Mutating a nanobody against dTDP-4-dehydrorhamnose reductase

Target, bacterial dTDP-4-dehydrorhamnose reductase: MGGEQAVQTVDDACLIFRTAWVYTLRTSAGSLRQSGFVNKVLDWARQQETLRVVSDQVANPTWARMLAEITAQVLARGEEYIHERAGLYHLAGGGFASRFEWARLILELDPNRHEQMVKELLPAPTSDFPTPARRPLFSALNCDKFAATFGLRLSAWEAALRMAMDVLK

Starting nanobody, numbered sequentially rather than by an antibody scheme: QVQLQESGGGLVQPGGSLRLSCAASGSISSMDYMGWYRQAPGKQRELVAAISNSDEKYYADSVKGRFTISRDNAKNTVYLQMNSLKPEDTAVYYCTAINQETDEEYWGQGTQVTVSS

The two are predicted to dock like this:
Amino acid sequence: MGGEQAVQTVDDACLIFRTAWVYTLRTSAGSLRQSGFVNKVLDWARQQETLRVVSDQVANPTWARMLAEITAQVLARGEEYIHERAGLYHLAGGGFASRFEWARLILELDPNRHEQMVKELLPAPTSDFPTPARRPLFSALNCDKFAATFGLRLSAWEAALRMAMDVLK
Amino acid sequence: QVQLQESGGGLVQPGGSLRLSCAASGSISSMDYMGWYRQAPGKQRELVAAISNSDEKYYADSVKGRFTISRDNAKNTVYLQMNSLKPEDTAVYYCTAINQETDEEYWGQGTQVTVSS
Repeated sequence: MGGEQAVQTVDDACLIFRTAWVYTLRTSAGSLRQSGFVNKVLDWARQQETLRVVSDQVANPTWARMLAEITAQVLARGEEYIHERAGLYHLAGGGFASRFEWARLILELDPNRHEQMVKELLPAPTSDFPTPARRPLFSALNCDKFAATFGLRLSAWEAALRMAMDVLK
Repeated sequence: QVQLQESGGGLVQPGGSLRLSCAASGSISSMDYMGWYRQAPGKQRELVAAISNSDEKYYADSVKGRFTISRDNAKNTVYLQMNSLKPEDTAVYYCTAINQETDEEYWGQGTQVTVSS
């Protein structure tokens, strides 16, 4: 779960986008490794009847494809436009969710729900999952500066997840 | 630097209400998020509520429907209205503020809330 927050450098001179809880989905034999929270939840749901998921960690689920698409829209405006707006911005999925809320919607939208073994999804505190590093509880990013500067905003995290799951079908 | 001062804590009977205030020594409009954490004796500190500078709000499941977070930028103050209080709400409540441009996080000293018969 570490490394969910990321920085993207866009254009050598100009733009840095900080993001959070970026995910991709396996569509076939794409990824050779387990990656990201969404894919883990889908795998766990096929292995266990009861899942316990932290409910006290909150951030922005961010679909990598939408992140890339909005970045491309900004770059398409040209070098002068970008140079005039250089700086650090936050760019992440709209709204925010706990890991538990995110997992619940992942399971609801799973196109292969019939494969799920999970019967019970339970919230749990971060303290129930020992880890060498302390994890932040509230780390949602405020994207207002990006929206005010570029007139663009990523979709609500729920809508993005729905679209991402539709692509899997 | 911004200093945060909580007030409004106290002793209240179950079912009662309290309003916590968090006064900031400077403008809160530059804070991307402000919020409330609480810590009961022998327990880890937990997130209670958060509010963005555009009024987007988060609540922990244990307080949804009972607690309301709000902000007044003119007074540089954030509030936590706590209704239908329960003994398990007993804790020290801490105000926080986060400036994500500078990665600075500010904490108040805390105010005690005790819910007891």

All structures and binding effects described here were predicted by a model, and none was measured in an experiment.

The first variant changed binder Tyr33 to Ile, Glu56 to Asp and Lys57 to Thr, and it ranked lower than the starting design, which remained the baseline. In CDR1, Tyr33 had rested against target Phe138, Ala140 and Asn142. Ile kept Phe138 and reached Phe96 but gave up the others. In CDR2, positions 56 and 57 met target Phe96 much as before. The lost reach of the aromatic ring may have been the cost.

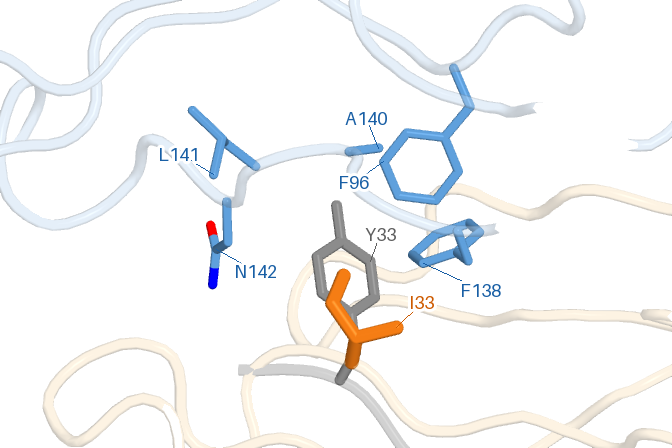
Binder Tyr33 to Ile, with the old side chain in gray, the new one in orange and target residues including Phe96, Phe138 and Asn142 in blue. Throughout, dashed lines are the polar contacts of just the one model drawn; the text goes by what most predictions agree on, which may be fewer bonds.

Ser30 to Arg with Lys57 to Thr was predicted to improve binding, and both mutations entered the baseline. CDR1 position 30 made no lasting contact with the target in either form, and position 57 still only grazed target Phe96. Elsewhere, binder Tyr33 gained packing against target Phe96, and binder Asp61 against target Pro123. The mutated residues' own contacts did not explain the gain.

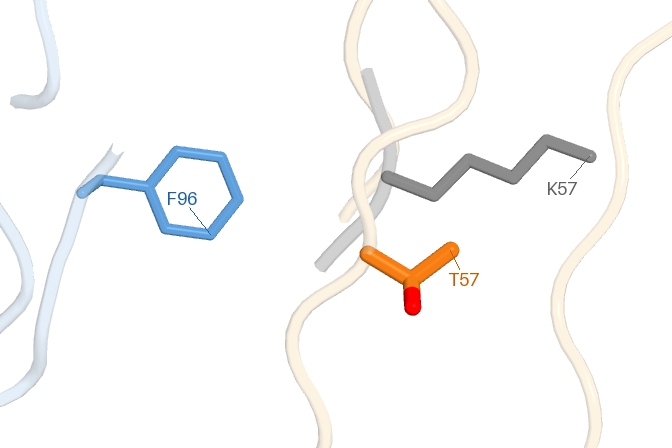
Binder Lys57 to Thr beside target Phe96.

With Tyr33 to Ile, Glu56 to Asp and Glu101 to Asp in the binder, predicted affinity decreased sharply. Tyr33 had spanned target Phe96, Phe138, Ala140 and Leu141, whereas Ile held only Phe138. Asp56 stayed on target Phe96, and CDR3 position 101 traded a faint contact with target Lys145 for one with His90. Hydrogen bonds to target Asn142 and Ser55 disappeared elsewhere, and new contacts with target Val58, Ser98 and Asp144 apparently did not compensate.

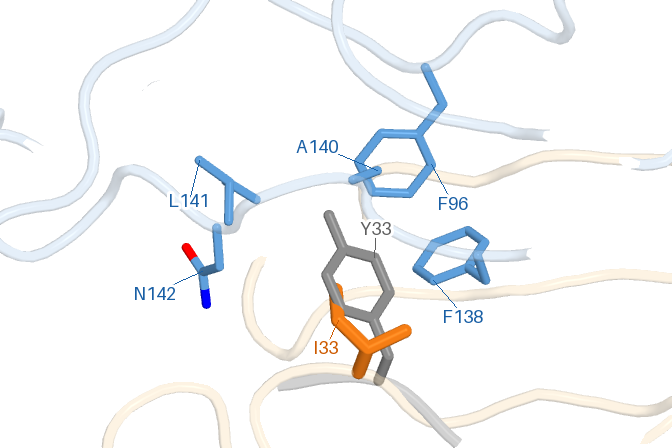
Binder Tyr33 to Ile among target Phe96, Phe138, Ala140, Leu141 and Asn142.

The next variant combined Tyr33 to Arg, Asn53 to Arg and Tyr58 to Arg. It ranked far lower, and the model could not place it reliably. In the baseline, Tyr33 covered the patch around target Phe138, Asn53 hydrogen bonded to target Asn142, and Tyr58 lay against target Val58 and Phe96. Long, charged side chains probably suited this largely nonpolar surface poorly.

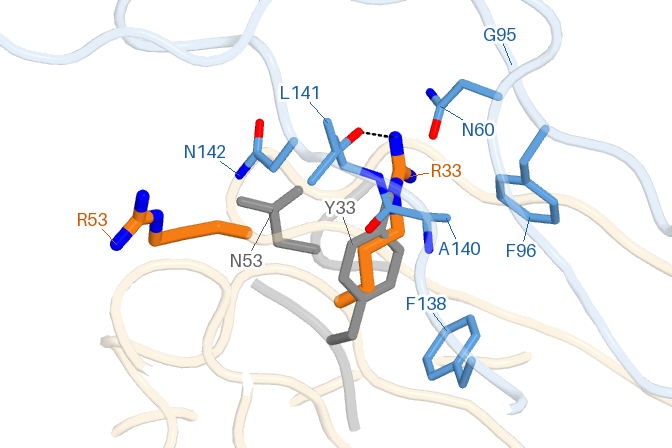
Binder Tyr33 to Arg and Asn53 to Arg near target Phe96, Phe138 and Asn142.

Pairing Tyr33 to Ile with Glu56 to Ser was predicted to impair binding. The nanobody shifted, leaving Ile33 against target Phe138 and Ser139 and away from Phe96, Ala140 and Leu141. Ser56 preserved its contact with target Phe96. Binder Asp32 let go of target Asn142, and binder Asp61 lost its hydrogen bond to target Ser55, so the disturbance extended beyond the mutated sites.

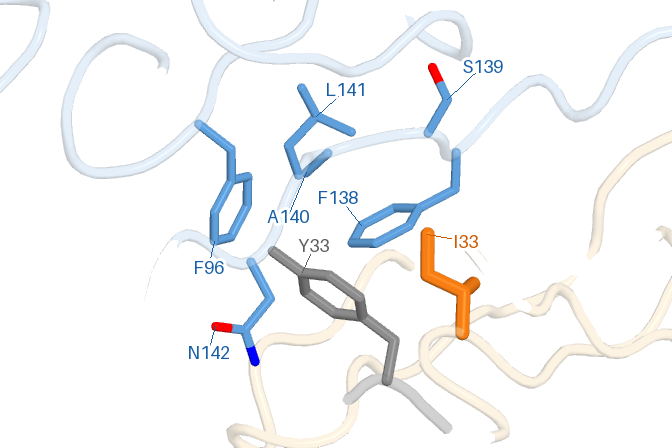
Binder Tyr33 to Ile with target Phe96 and the stretch from Phe138 to Asn142.

Tyr33 to Arg together with Asp103 to Ser caused a large decrease in predicted affinity. In a shifted pose, Arg33 lay along target Phe138, Ser139 and Ala140 and hydrogen bonded to the Ala140 backbone, but missed Phe96 and Leu141. In CDR3, Asp103 had formed a salt bridge with target Arg18, which the neutral Ser only brushed. Either the altered packing or the lost charge pair could have been responsible.

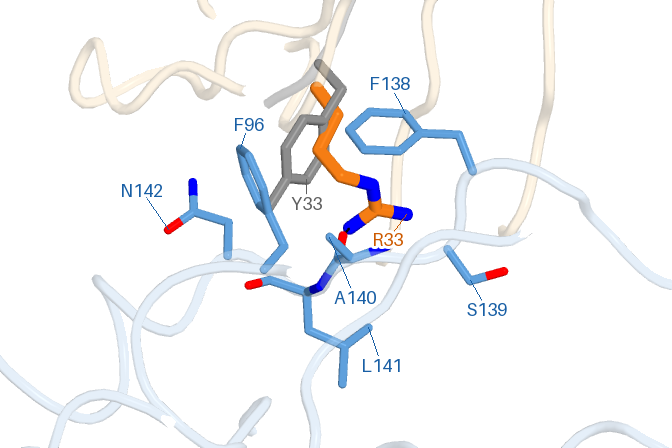
Binder Tyr33 to Arg alongside target Phe96, Phe138, Ser139 and Ala140.

A variant carrying Tyr33 to Ile, Asn53 to Thr and Glu56 to Ser ranked higher and became the baseline. Asn53 had hydrogen bonded to target Asn142, and Thr bonded to Asp144 as well. Ile33 sat against target Phe96 and Phe138, while Ser56 stayed on Phe96. Binder Ser54 gained a hydrogen bond to target Asp144, and binder Asp32 now held target Asn142 through its backbone.

The same variant without Thr53 had ranked lower, so Thr53 made the difference in this setting. Its short, hydroxyl-bearing side chain may have seated CDR2 against the target's polar residues in a way that let Ile33 reach both phenylalanines.

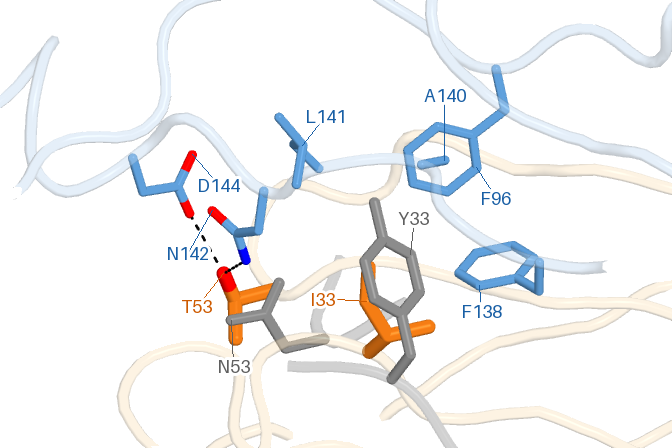
Binder Tyr33 to Ile and Asn53 to Thr with target Phe96, Phe138, Asn142 and Asp144.

Changing Ser52 to Tyr and Ser56 to Trp was predicted to impair binding severely. Both CDR2 serines had fitted against target Phe96, and no dependable pose emerged once they were replaced. Aromatic rings often pair well with phenylalanine, but there was probably too little room for both here.

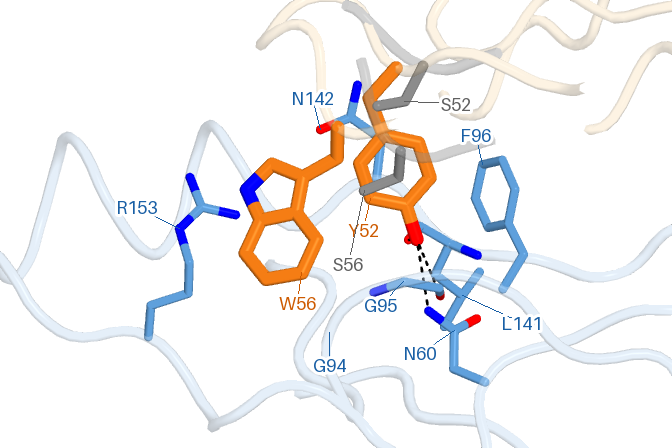
Binder Ser52 to Tyr and Ser56 to Trp around target Gly94, Gly95 and Phe96.

Predicted affinity also decreased steeply with Thr53 to Gly and Tyr58 to Asn. Gly removed the hydroxyl that had bonded to target Asn142 and Asp144. Tyr58, also in CDR2, had leaned on target Val58 and Phe96 and hydrogen bonded to the backbone of target Ser55, a span probably beyond the shorter Asn. The variant's placement was too uncertain to confirm this.

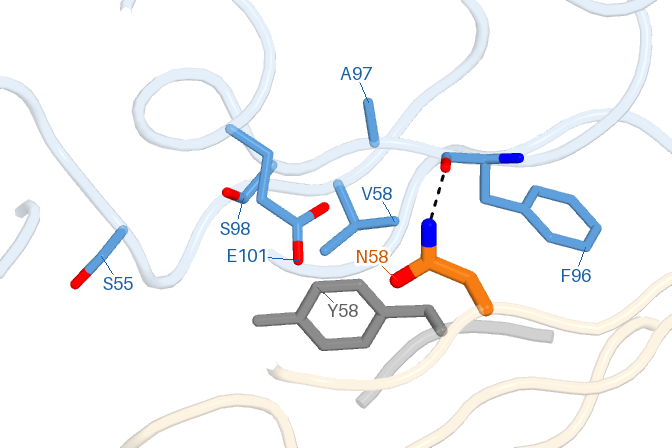
Binder Tyr58 to Asn near target Ser55, Val58 and Phe96.

Binder Asp32 to Ser with Glu101 to Met ranked far lower and gave no trustworthy complex. In the baseline, Asp32 in CDR1 lay against target Asn142, and binder Glu101 formed a salt bridge with target Lys145. Uncharged Met could not replace that bridge, although its effect could not be separated from that of Ser32.

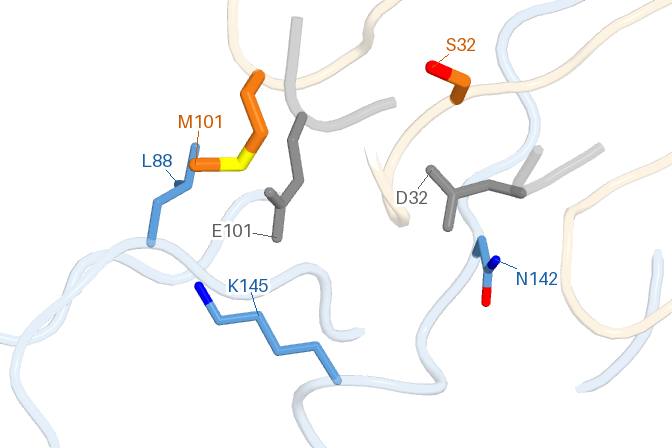
Binder Glu101 to Met and Asp32 to Ser with target Leu88, Asn142 and Lys145.

When Ile51 to Tyr was combined with Ile98 to Leu, predicted affinity decreased. Ile51 in CDR2 had skimmed target Phe96, and Ile98 in CDR3 had pressed against target Phe138. Neither replacement kept a consistent contact. Leu is the same size as Ile but branches farther from the backbone, so shape may have mattered at position 98, though Tyr51 could equally have contributed.

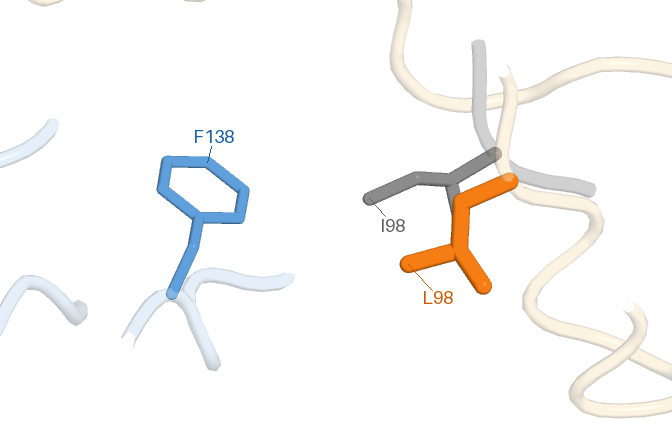
Binder Ile98 to Leu beside target Phe138.

Binder Ser56 to Ala with Glu101 to Asp left predicted affinity essentially unchanged, and the baseline was kept. Ala lay against target Phe96 as Ser had, suggesting that the hydroxyl was dispensable. The shorter Asp retained the salt bridge with target Lys145. The backbone of binder Gln100 gained a hydrogen bond to target His90, without evident net benefit.

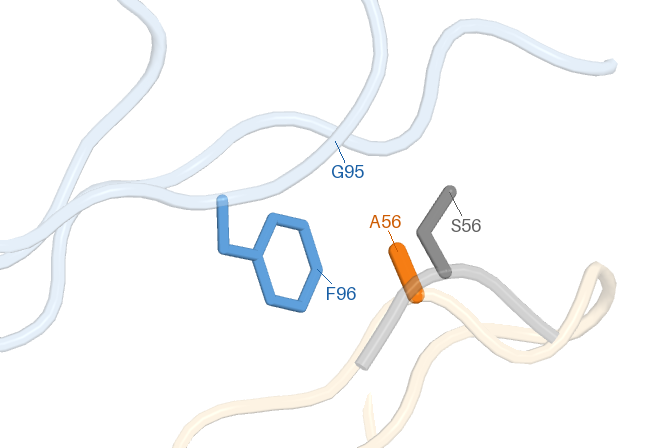
Binder Ser56 to Ala next to target Gly95 and Phe96.

Met31 to Leu with Glu101 to Asp increased predicted affinity, and both mutations were carried forward. Neither Met nor Leu at CDR1 position 31 engaged the target steadily. Asp101 again paired with target Lys145, and the Gln100 backbone again bonded to target His90. Because the previous variant shared these features, they did not explain the gain. Leu31 may have helped indirectly by shaping its loop, but it was never tried alone.

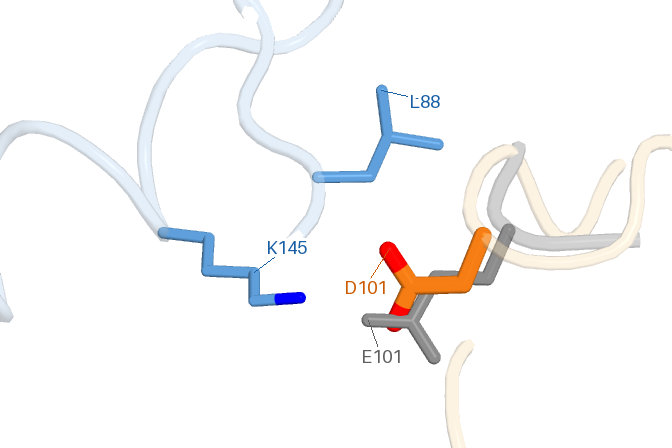
Binder Glu101 to Asp near target Leu88 and Lys145.

Two CDR3 mutations, Ile98 to Asp and Gln100 to Glu, were predicted to impair binding greatly, and the pose was left unresolved. Gln100 had nestled against target His90 and Leu141 and hydrogen bonded to the backbone of Ala140 and Asn142. Glu has a similar shape but lacks the amide's hydrogen bond donor, while Asp98 would put a charge near target Phe138. Burying either acid was likely to be costly.

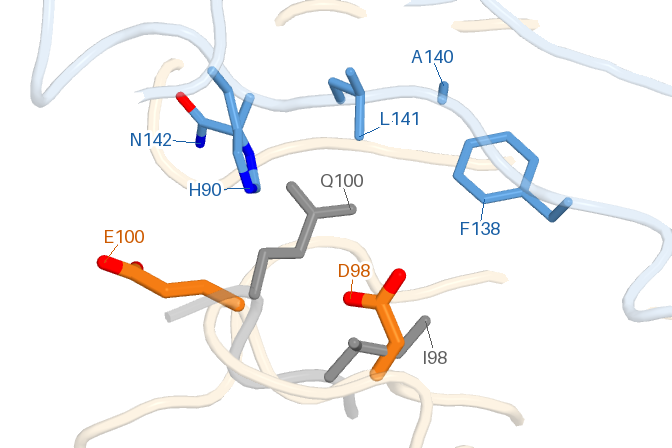
Binder Gln100 to Glu and Ile98 to Asp with target His90, Phe138, Ala140, Leu141 and Asn142.

The variant with Ser54 to Asn and Ser56 to Phe ranked lower. Asn54 kept the hydrogen bond to target Asp144 and added packing against it, and Phe56 touched target Gly95 as well as Phe96. These added contacts did not account for the decline, although the result fitted a preference for small side chains in this part of CDR2.

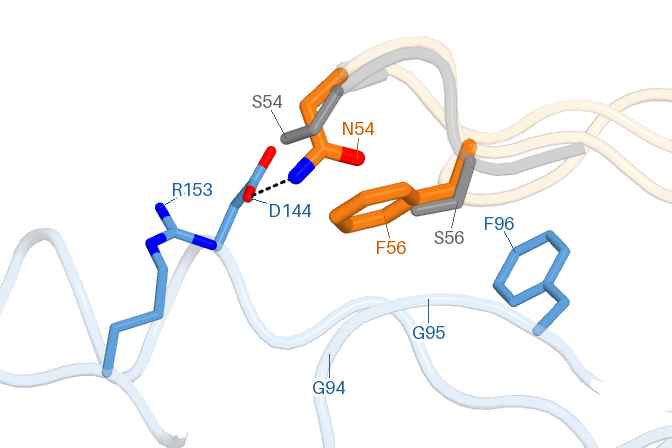
Binder Ser56 to Phe and Ser54 to Asn near target Gly95, Phe96 and Asp144.

Ser52 to Val with Gln100 to Ile decreased predicted affinity markedly, and the model found no convincing arrangement. Ser52 had only lightly touched target Phe96 and Asn142 in this baseline. An Ile side chain could not reproduce the hydrogen bonds from Gln100 to the target backbone, which was a plausible cause, though crowding by Val52 was not excluded.

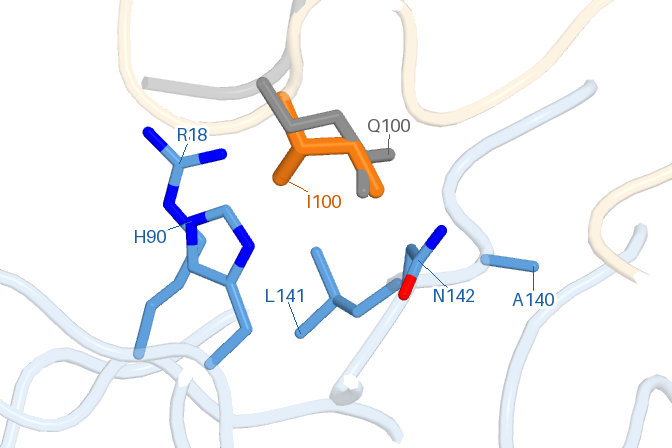
Binder Gln100 to Ile, laid onto the earlier design's pose, with target Arg18, His90, Ala140, Leu141 and Asn142.

Thr53 to Tyr with Asp101 to Gln ranked far lower, with no reliable structure to inspect. Thr53 had bonded to target Asn142 and Asp144, and the bulky Tyr would carry its hydroxyl much farther out. Gln101 removed the negative charge facing target Lys145. Either change could have disrupted the interface.

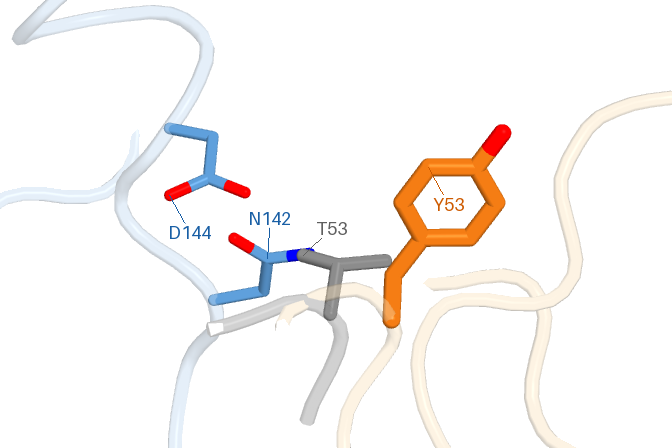
Binder Thr53 to Tyr beside target Asn142 and Asp144.

The best design was the baseline carrying Ser30 to Arg, Met31 to Leu, Tyr33 to Ile, Asn53 to Thr, Glu56 to Ser, Lys57 to Thr and Glu101 to Asp. It ranked far higher than the starting nanobody, and its interface was predicted with confidence.

Final sequence: QVQLQESGGGLVQPGGSLRLSCAASGSISRLDIMGWYRQAPGKQRELVAAISTSDSTYYADSVKGRFTISRDNAKNTVYLQMNSLKPEDTAVYYCTAINQDTDEEYWGQGTQVTVSS

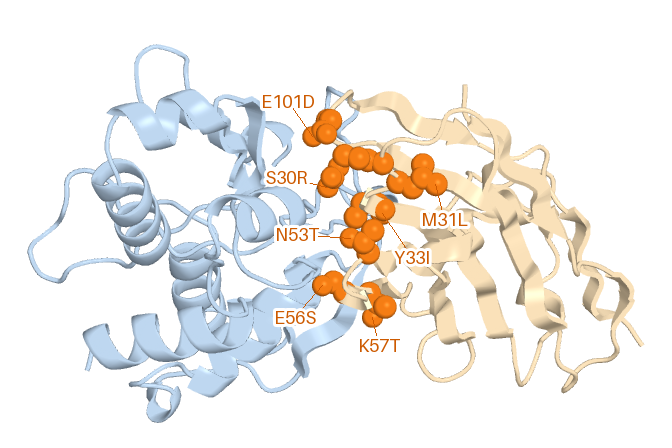
The whole final complex, with the target in pale blue, the binder in pale orange and side chains that differ from the start as orange spheres.

Against this target, the predictions favored nonpolar cover for target Phe96, Phe138 and Val58, supplied by binder Ile33, Leu47, Ala50 and Tyr58, with Ile98 close by. They also favored small hydroxyl side chains facing the target's polar residues, with Thr53 bonding to Asn142 and Asp144, and Ser54 to Asp144. Thr53 had the clearest individual support, and Ile33 appeared in an improved design only alongside it. At binder position 56, Ser or Ala seemed sufficient.

In CDR3, the preferred designs kept Gln100 for hydrogen bonds to the target backbone, an acid at position 101 for target Lys145, and Asp103 for target Arg18. Binder Asp32 held target Asn142, while framework Asp61 and Lys64, which were never mutated, paired with target Ser55 and Glu101, respectively.

The predictions disfavored variants that put Arg at binder position 33, enlarged the small CDR2 residues, replaced Tyr58, Ile98 or Gln100, or neutralized the CDR3 acids. Those mutations always came with others, so each warning is an inference. Overall, the model favored a compact CDR2, close nonpolar packing on the target's phenylalanines, and a CDR3 that kept its amide and its negative charges.